The target was Tfu_0045, a nucleoid-associated protein from Actinomycetota. The site was largely helical, running along its N-terminal region and a second stretch nearer the C-terminus, with a short loop also contributing.

Target sequence: MNPGGGLDMQAILQQAQQMQQQLMAAQQELDETKVTGSSGGGLVSVTMNGRGQVEDVSIDPKAVDPDDAAETAQTIADLVLAAIRDGERMVEEIQQQKMGPLAQGLGGGFPGLPGL

The starting design was a 72-residue minibinder with two helices: RRRRLRFIRRVYRLVGRRYEHLYDRLRDYMRRHSGDLSRDERRRRRDVMHQFNQIMDRFHFQHNRFLRRFRR

In silico complex, binder last:
Amino acid sequence: MNPGGGLDMQAILQQAQQMQQQLMAAQQELDETKVTGSSGGGLVSVTMNGRGQVEDVSIDPKAVDPDDAAETAQTIADLVLAAIRDGERMVEEIQQQKMGPLAQGLGGGFPGLPGL
Amino acid sequence: RRRRLRFIRRVYRLVGRRYEHLYDRLRDYMRRHSGDLSRDERRRRRDVMHQFNQIMDRFHFQHNRFLRRFRR
Repeated sequence: MNPGGGLDMQAILQQAQQMQQQLMAAQQELDETKVTGSSGGGLVSVTMNGRGQVEDVSIDPKAVDPDDAAETAQTIADLVLAAIRDGERMVEEIQQQKMGPLAQGLGGGFPGLPGL
Repeated sequence: RRRRLRFIRRVYRLVGRRYEHLYDRLRDYMRRHSGDLSRDERRRRRDVMHQFNQIMDRFHFQHNRFLRRFRR
């Protein structure tokens, strides 16, 4: 007779430890991932990491109309917002790619454990 | 901005539910096998519970820090 009748204490702890390691690895992969959202055909680029934190904004000088500073400022602000939204879409896709397998194993159906 | 971490929040929620389920399974095991325990078995139970609680504390710490970054 195995004292574990299904899962014993060590098997349960090992499952929790495996989950901890998998979550930490996925978080590290997201922290190391960079995406670039863009707008205006590349006039504005925003670099974000896999957690959605903005790390850099690049604006091409061609976005500047030297004859109209007020219009330039409004246009650049709009392009930055659009580039951020483009980057956020890419971040969500990468998050699903990197953490989707973990979420599928946990949430796609309750995994049966022996004994309940 | 308030939705940029929606998927990650769901993942943490699912992990948290799995930890709670495993914790319940652990306590159920200990309750079903609560007969005469040797000194070594009592020590092993304390060690397992301690390690499991450390895992859950770390998970909750990481979850809270993740949300703090969203608010900032």

Its first helix lay against both parts of the site, reaching from target M9 to M99, while its second ran along target M9, L13, A16 and L23. All structures were computed, and effects on binding were inferred from these models rather than measured. Each mutant was made from the best design then available, called the working design, and compared with it.

The L14A, R32M and R69K mutant was predicted to bind about as strongly as the starting design, which was retained. The shortened side chain at binder position 14 kept its contact with target A103 but no longer reached G107. K69 placed a positive charge near target R51, as the arginine had, and position 32 had no stable contact in either form. The full bulk of L14 appeared dispensable.

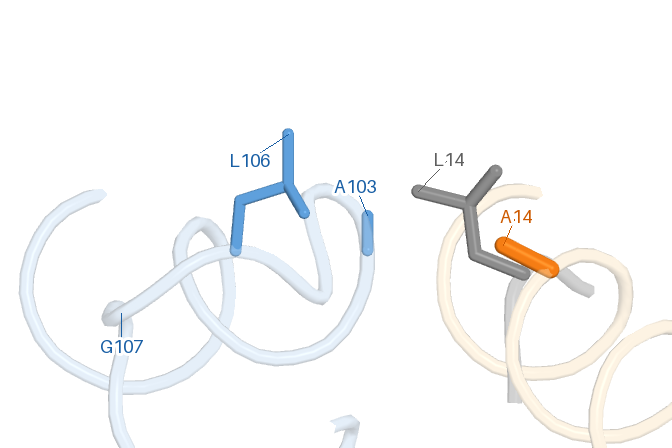
L14A is shown with target A103, L106 and G107, with the old side chain gray, the new one orange and target residues blue, as in all close-ups. Dashes in these pictures mark polar contacts in a single prediction; only those that persist from model to model count as bonds in the text.

For the V15D, R32K and Q51M mutant, binding was expected to be far weaker than the working design's, and no reliable complex was obtained. Binder V15 had rested against target M19 and L106, and Q51 against L13. Burying a carboxylate among nonpolar side chains is costly, making V15D the likeliest cause, although it was not tested alone.

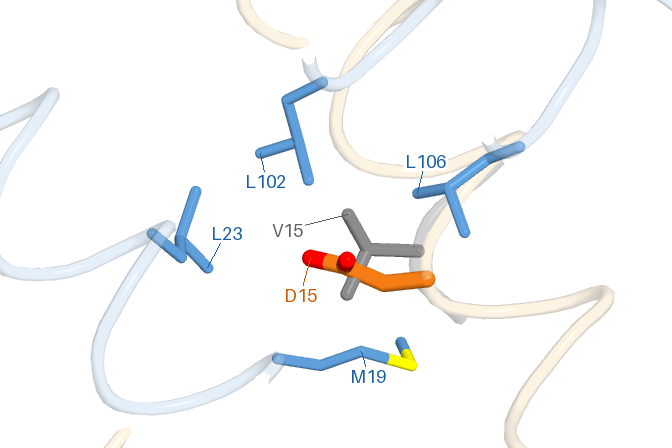
V15D is shown with target M19, L23, L102 and L106, the mutant overlaid on the earlier design's pose.

Together, R25E, H33Y and R69Y left predicted binding much as it was. Binder E25 lay against target I12, which the arginine had only grazed, and Y33 reached target P3. Y69 met target Q53 in place of the like-charge approach to R51. Neither the added contacts nor the removal of a possible repulsion brought a net benefit, and the mutations were not kept.

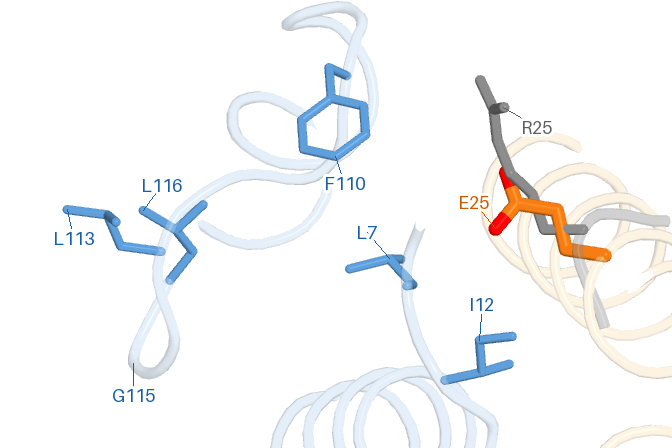
R25E is shown with target L7, I12, F110, L113, G115 and L116.

The combination of F7Y, Y19L and Y29W was predicted to benefit binding, and this mutant became the working design. Binder Y7 stayed against target Q95, Q96 and M99, and W29 against D8 and M9. L19 kept the contacts with target A16 and M19 but gave up the tyrosine's hydrogen bond to the Q20 backbone, while binder V15 gained target L23. A compact leucine may have let the helix settle more closely, or the broader tryptophan ring may have covered M9 better, but the contributions could not be separated.

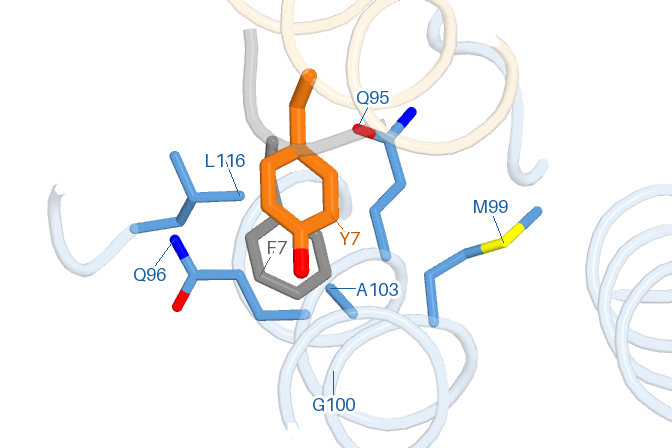
F7Y is shown with target Q95, Q96, M99, G100, A103 and L116.

With V11Y, R25M and R58Y, predicted binding fell below that of the working design. Binder Y11 extended beyond the valine's partners, target M99 and L102, to L23, A103 and L106. M25 lay against target I12 and L113, and Y58 against Q20, L23 and M24. However, binder Y7 lost target M99, and both V15 and F59 lost L23, suggesting that the new rings displaced existing packing.

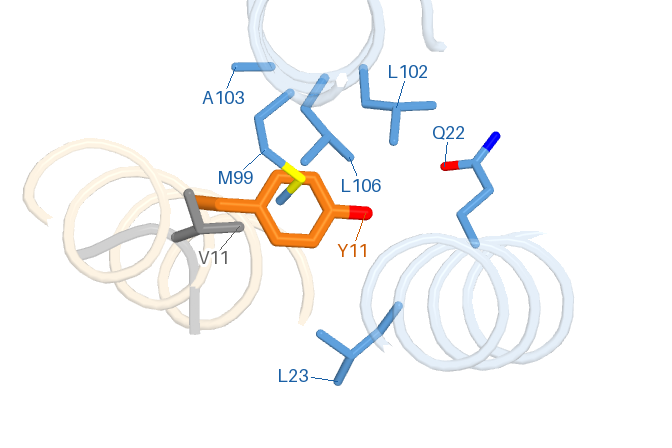
V11Y is shown with target Q22, L23, M99, L102, A103 and L106.

The R4L, R25H and Q51W mutant was predicted to bind about as well as the working design and was not adopted. Binder R4 had formed a salt bridge with target E88 and a hydrogen bond to the G52 backbone, whereas L4 lay against V91, E92 and Q95. H25 remained marginal, and W51 kept the contact with target L13. Nonpolar packing at position 4 thus seemed able to substitute for the polar interactions.

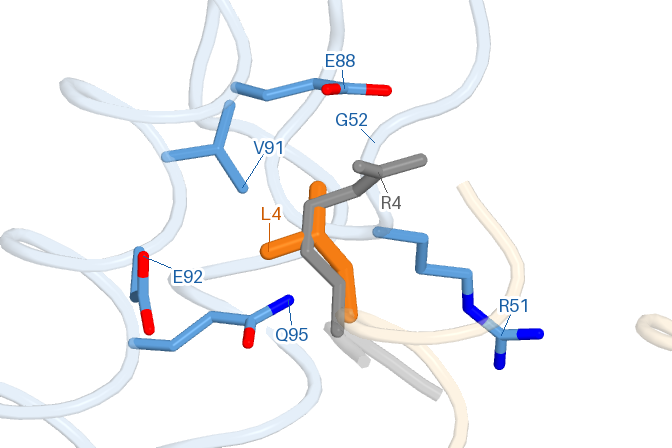
R4L is shown with target R51, G52, E88, V91, E92 and Q95.

The R4T, I55N and F59S mutant was expected to bind far more weakly than the working design, and it could not be placed on the target with confidence. Besides removing the salt bridge from binder R4, it replaced I55, which had covered target A16, Q17 and Q20, and F59, which had covered L23. Small polar residues at all these positions presumably buried too little surface.

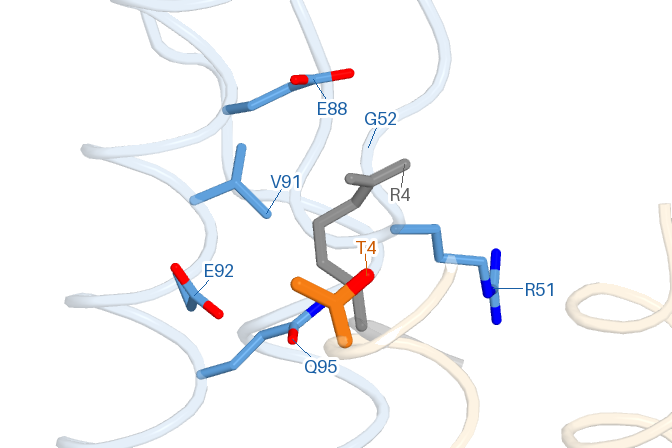
R4T is shown with target R51, G52, E88, V91, E92 and Q95.

The joint effect of R10E, R17F and Q62Y was to reduce predicted binding. Binder positions 10 and 17 made no lasting contact before or after mutation, and Y62 met target M24 as the glutamine had. Elsewhere, binder V15 lost target L23 and F70 lost R51, but the contacts of the mutated residues did not explain the decline.

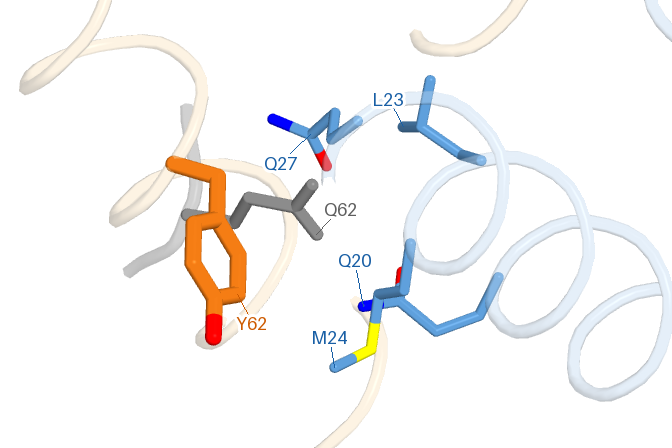
Q62Y is shown with target Q20, L23, M24 and Q27.

In the model, R3K, L22I and V48L were together harmful to binding. Binder L22 had spanned target I12, Q15 and A16, whereas the isoleucine, which branches closer to the backbone, reached only I12. L48 merely skimmed target M9 and L13, against which the valine had been seated, and position 3 remained out of contact. Side-chain shape therefore seemed to matter here even when hydrophobicity was conserved.

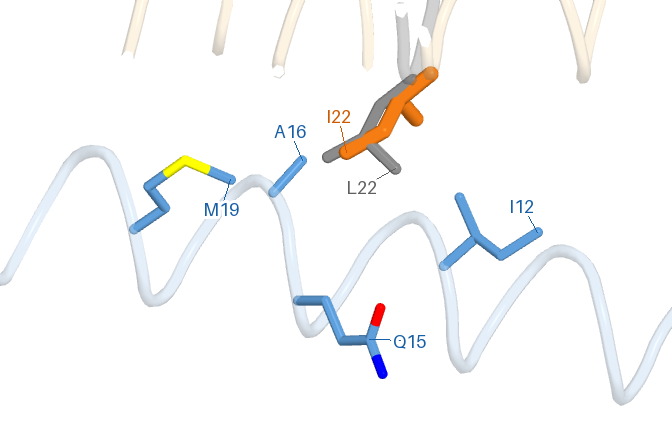
L22I is shown with target I12, Q15, A16 and M19.

With I8L, R58H and R69I, predicted binding stayed level with the working design, which was retained. Binder L8 added target M99 to the existing contact with Q95. H58 hydrogen-bonded to target Q20 and met M24, both only brushed by the arginine, while I69 made no stable contact. Once again, removing the positive charge near target R51 yielded no net gain.

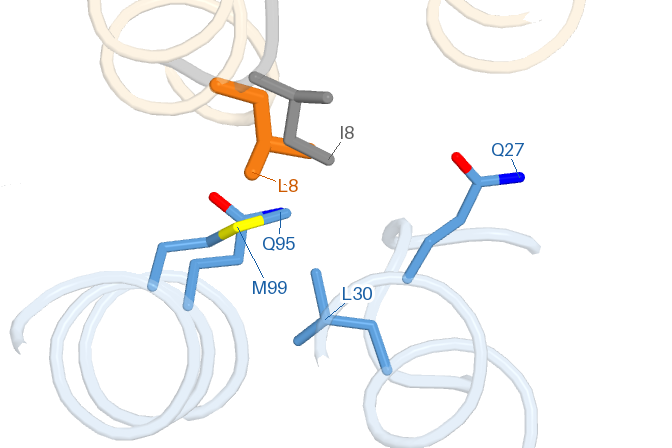
I8L is shown with target Q27, L30, Q95 and M99.

The L14M, L22K and M30Y mutant roughly matched the working design in computed binding strength and did not replace it. Binder K22 lay along target I12 and M19 and hydrogen-bonded to Q15. Lysine may have been tolerated because its methylene chain could pack while its amino group found a polar partner. Binder position 14 shifted from target L106 to A103, and position 30 lost a marginal contact with M9.

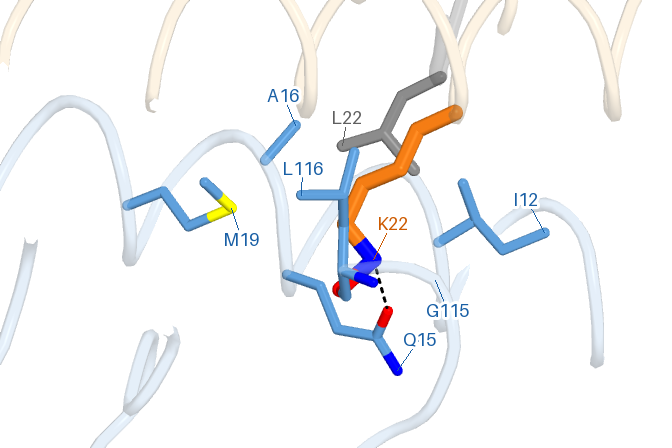
L22K is shown with target I12, Q15, A16, M19, G115 and L116.

For the R1S, R4L and L14A mutant, binding was expected to be stronger, and it became the new working design. Binder S1 formed a backbone-to-backbone hydrogen bond with target G52, where R1 had made no stable contact. L4 gave up the arginine's polar interactions and nestled among target E88, V91, E92 and Q95. A14 lost the contact with target L106, while binder R18 gained hydrogen bonds to the L102 and A103 backbone and R69 gained a salt bridge with D31. R4L and L14A had each appeared in neutral mutants, so the benefit may have required R1S or the combination.

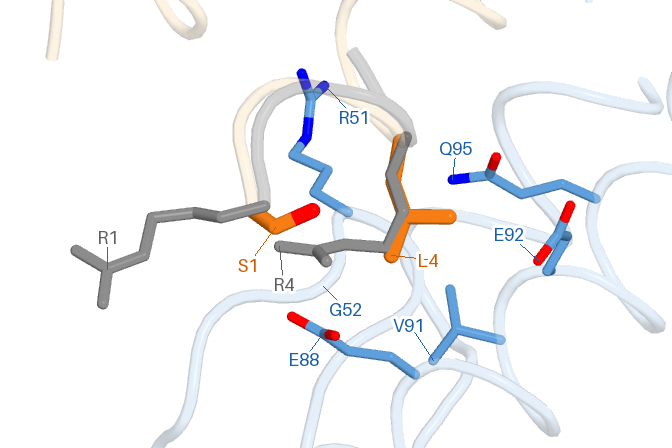
R4L and R1S are shown with target R51, G52, E88, V91, E92 and Q95.

Introducing I8V, H60R and F66L left computed binding essentially unchanged, and the working design stood. Binder V8 kept target Q95 and exchanged L30 for M99. Position 60 remained out of contact, and L66 grazed target R51 as lightly as the phenylalanine had grazed Q27. Taken with the earlier leucine, this suggested that position 8 accepted aliphatic side chains of differing size.

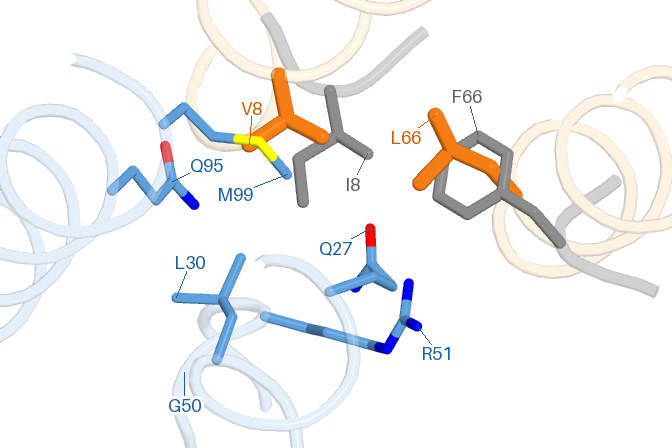
I8V and F66L are shown with target Q27, L30, G50, R51, Q95 and M99.

For predicted binding, R25I, H33N and F59H were inconsequential, and they were not carried forward. Binder I25 firmed up slight contacts with target L7 and L113, and N33 made none. H59 left the phenylalanine's partner, target L23, to rest against Q20 and hydrogen-bond to it. Unlike the earlier serine, histidine retained a ring and substantial reach, which may explain its tolerance.

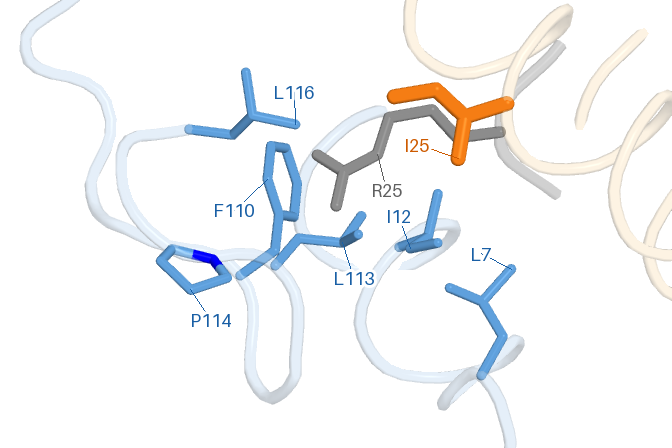
R25I is shown with target L7, I12, F110, L113, P114 and L116.

With L5V, L26K and F66Y, predicted binding dropped far below the working design's. Binder L26 had covered target M9 and I12, but the lysine kept only M9, and the neighbouring W29 lost both D8 and M9. V5 lost a faint contact with target R51, while Y66 gained packing against Q27 and R51. A charge in the nonpolar cluster around target M9 was the most plausible cause, since K26, unlike K22, found no hydrogen-bonding partner on the target.

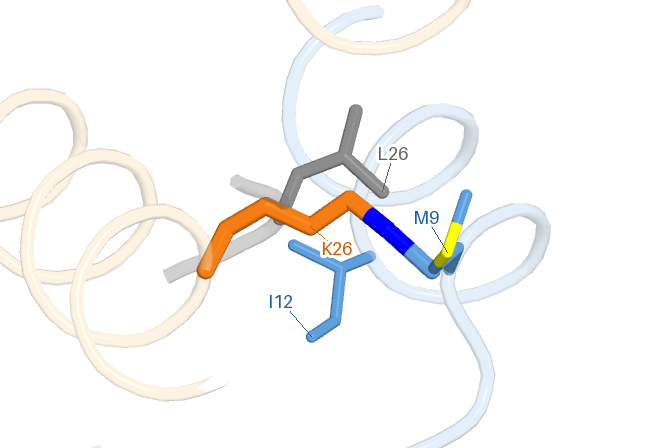
L26K is shown with target M9 and I12.

The R3S, Y12V and R72L mutant was predicted to bind less strongly than the working design. Binder V12 still met target L23 but lost the tyrosine's packing and hydrogen bond with Q27. S3 could not maintain the salt bridge that R3 now made with target E92, and binder R69 lost its bridge to D31. Position 72 was out of contact throughout. The lost polar interactions could account for the decline, though their shares were unresolved.

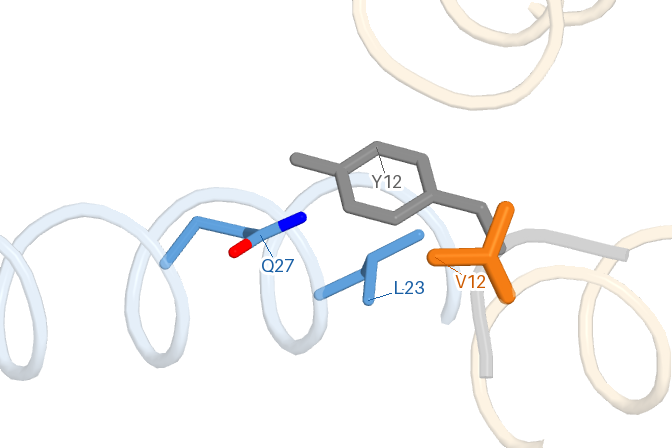
Y12V is shown with target L23 and Q27.

For the R3K, L5K and I55Y mutant, binding was expected to fall short of the working design's. Binder K3 preserved the salt bridge with target E92, and K5 made no stable contact. Y55 kept target A16 and Q17, hydrogen-bonding to the latter, but traded Q20 for L13. Binder V15 lost target L23 and W29 lost D8, so the larger ring may have disturbed the seating of the helices.

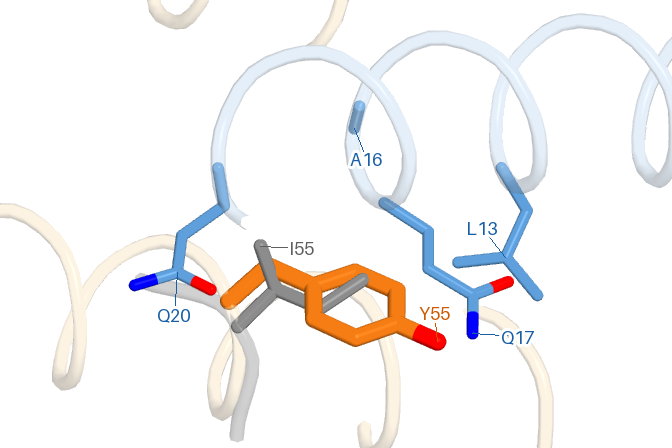
I55Y is shown with target L13, A16, Q17 and Q20.

Together, L4K, V48Y and R58S sharply reduced predicted binding. Binder K4 formed a salt bridge with target E88 but abandoned the leucine's packing against V91, E92 and Q95. Y48 added target Q10 to the valine's contacts with M9 and L13, and S58 replaced packing against Q20 with a hydrogen bond. Lost packing at position 4 or excess bulk at 48 may have contributed, but the contacts did not explain so large a fall.

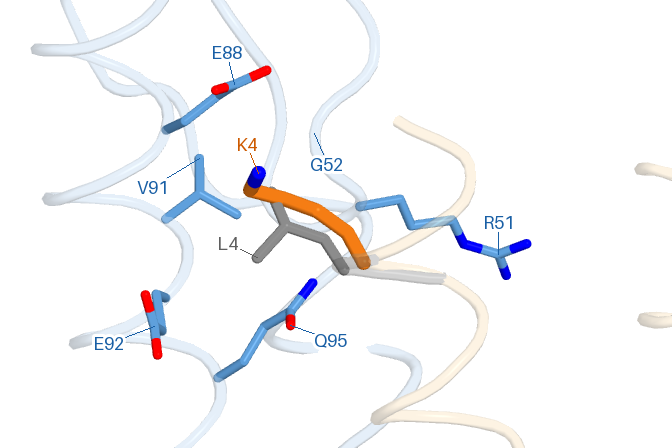
L4K is shown with target R51, G52, E88, V91, E92 and Q95.

The combination of R18I, R44K and F52L was predicted to harm binding. Binder I18 kept target M19 and L113 and added L106 and L116, but could not reproduce the arginine's hydrogen bonds to the L102 and A103 backbone. L52 only skimmed target L13 and A16, which the phenylalanine had covered, and K44 lost a slight contact with M9. The added nonpolar contacts apparently failed to offset these losses.

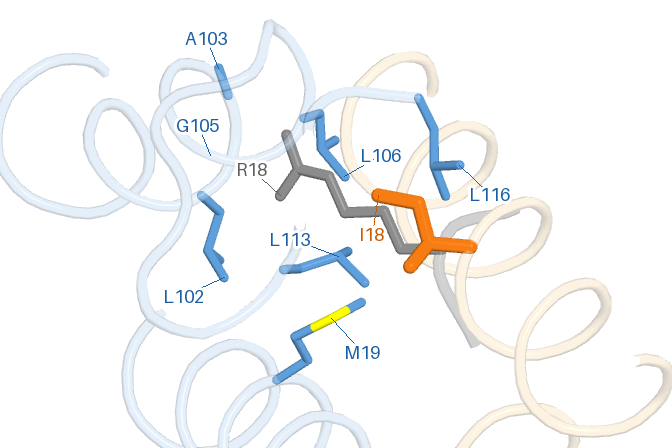
R18I is shown with target M19, L102, A103, G105, L106, L113 and L116.

The best design overall carried R1S, R4L, F7Y, L14A, Y19L and Y29W. It had a confidently modelled interface and was predicted to bind more strongly than the starting design.

Final sequence: SRRLLRYIRRVYRAVGRRLEHLYDRLRDWMRRHSGDLSRDERRRRRDVMHQFNQIMDRFHFQHNRFLRRFRR

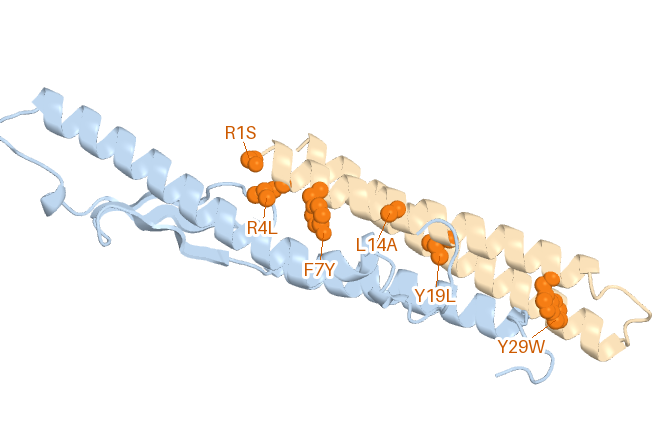
The final complex is shown with the target pale blue, the binder pale orange and the side chains that differ from the start as orange spheres.

The predictions favored a closely fitted nonpolar surface along the target helix from M9 to L23. On the binder's first helix, this came from small V15, leucines at 19 and 26, a long side chain at 22 and aromatic W29. The second helix supplied compact V48, aromatic F52, aliphatic I55 and a ring at 59. Against target V91 to M99, the preferred residues were L4, Y7, an aliphatic residue at 8 and small V11. Polar interactions bordered this packing, with the backbone of binder S1 meeting target G52, R3 pairing with E92, Y12 bonding to Q27 and R18 to the L102 and A103 backbone. Binder positions 14, 25 and 33 appeared permissive.

Because mutations were made in groups, the features to avoid were also inferred. The models disfavored mutants with a charge at binder position 15 or 26, a bulky ring at 11, 48 or 55, or small polar residues at 55 and 59, as well as those that shortened Y12, R18 or F52. New contacts were not in themselves enough, and the favored designs largely preserved the packing already in place.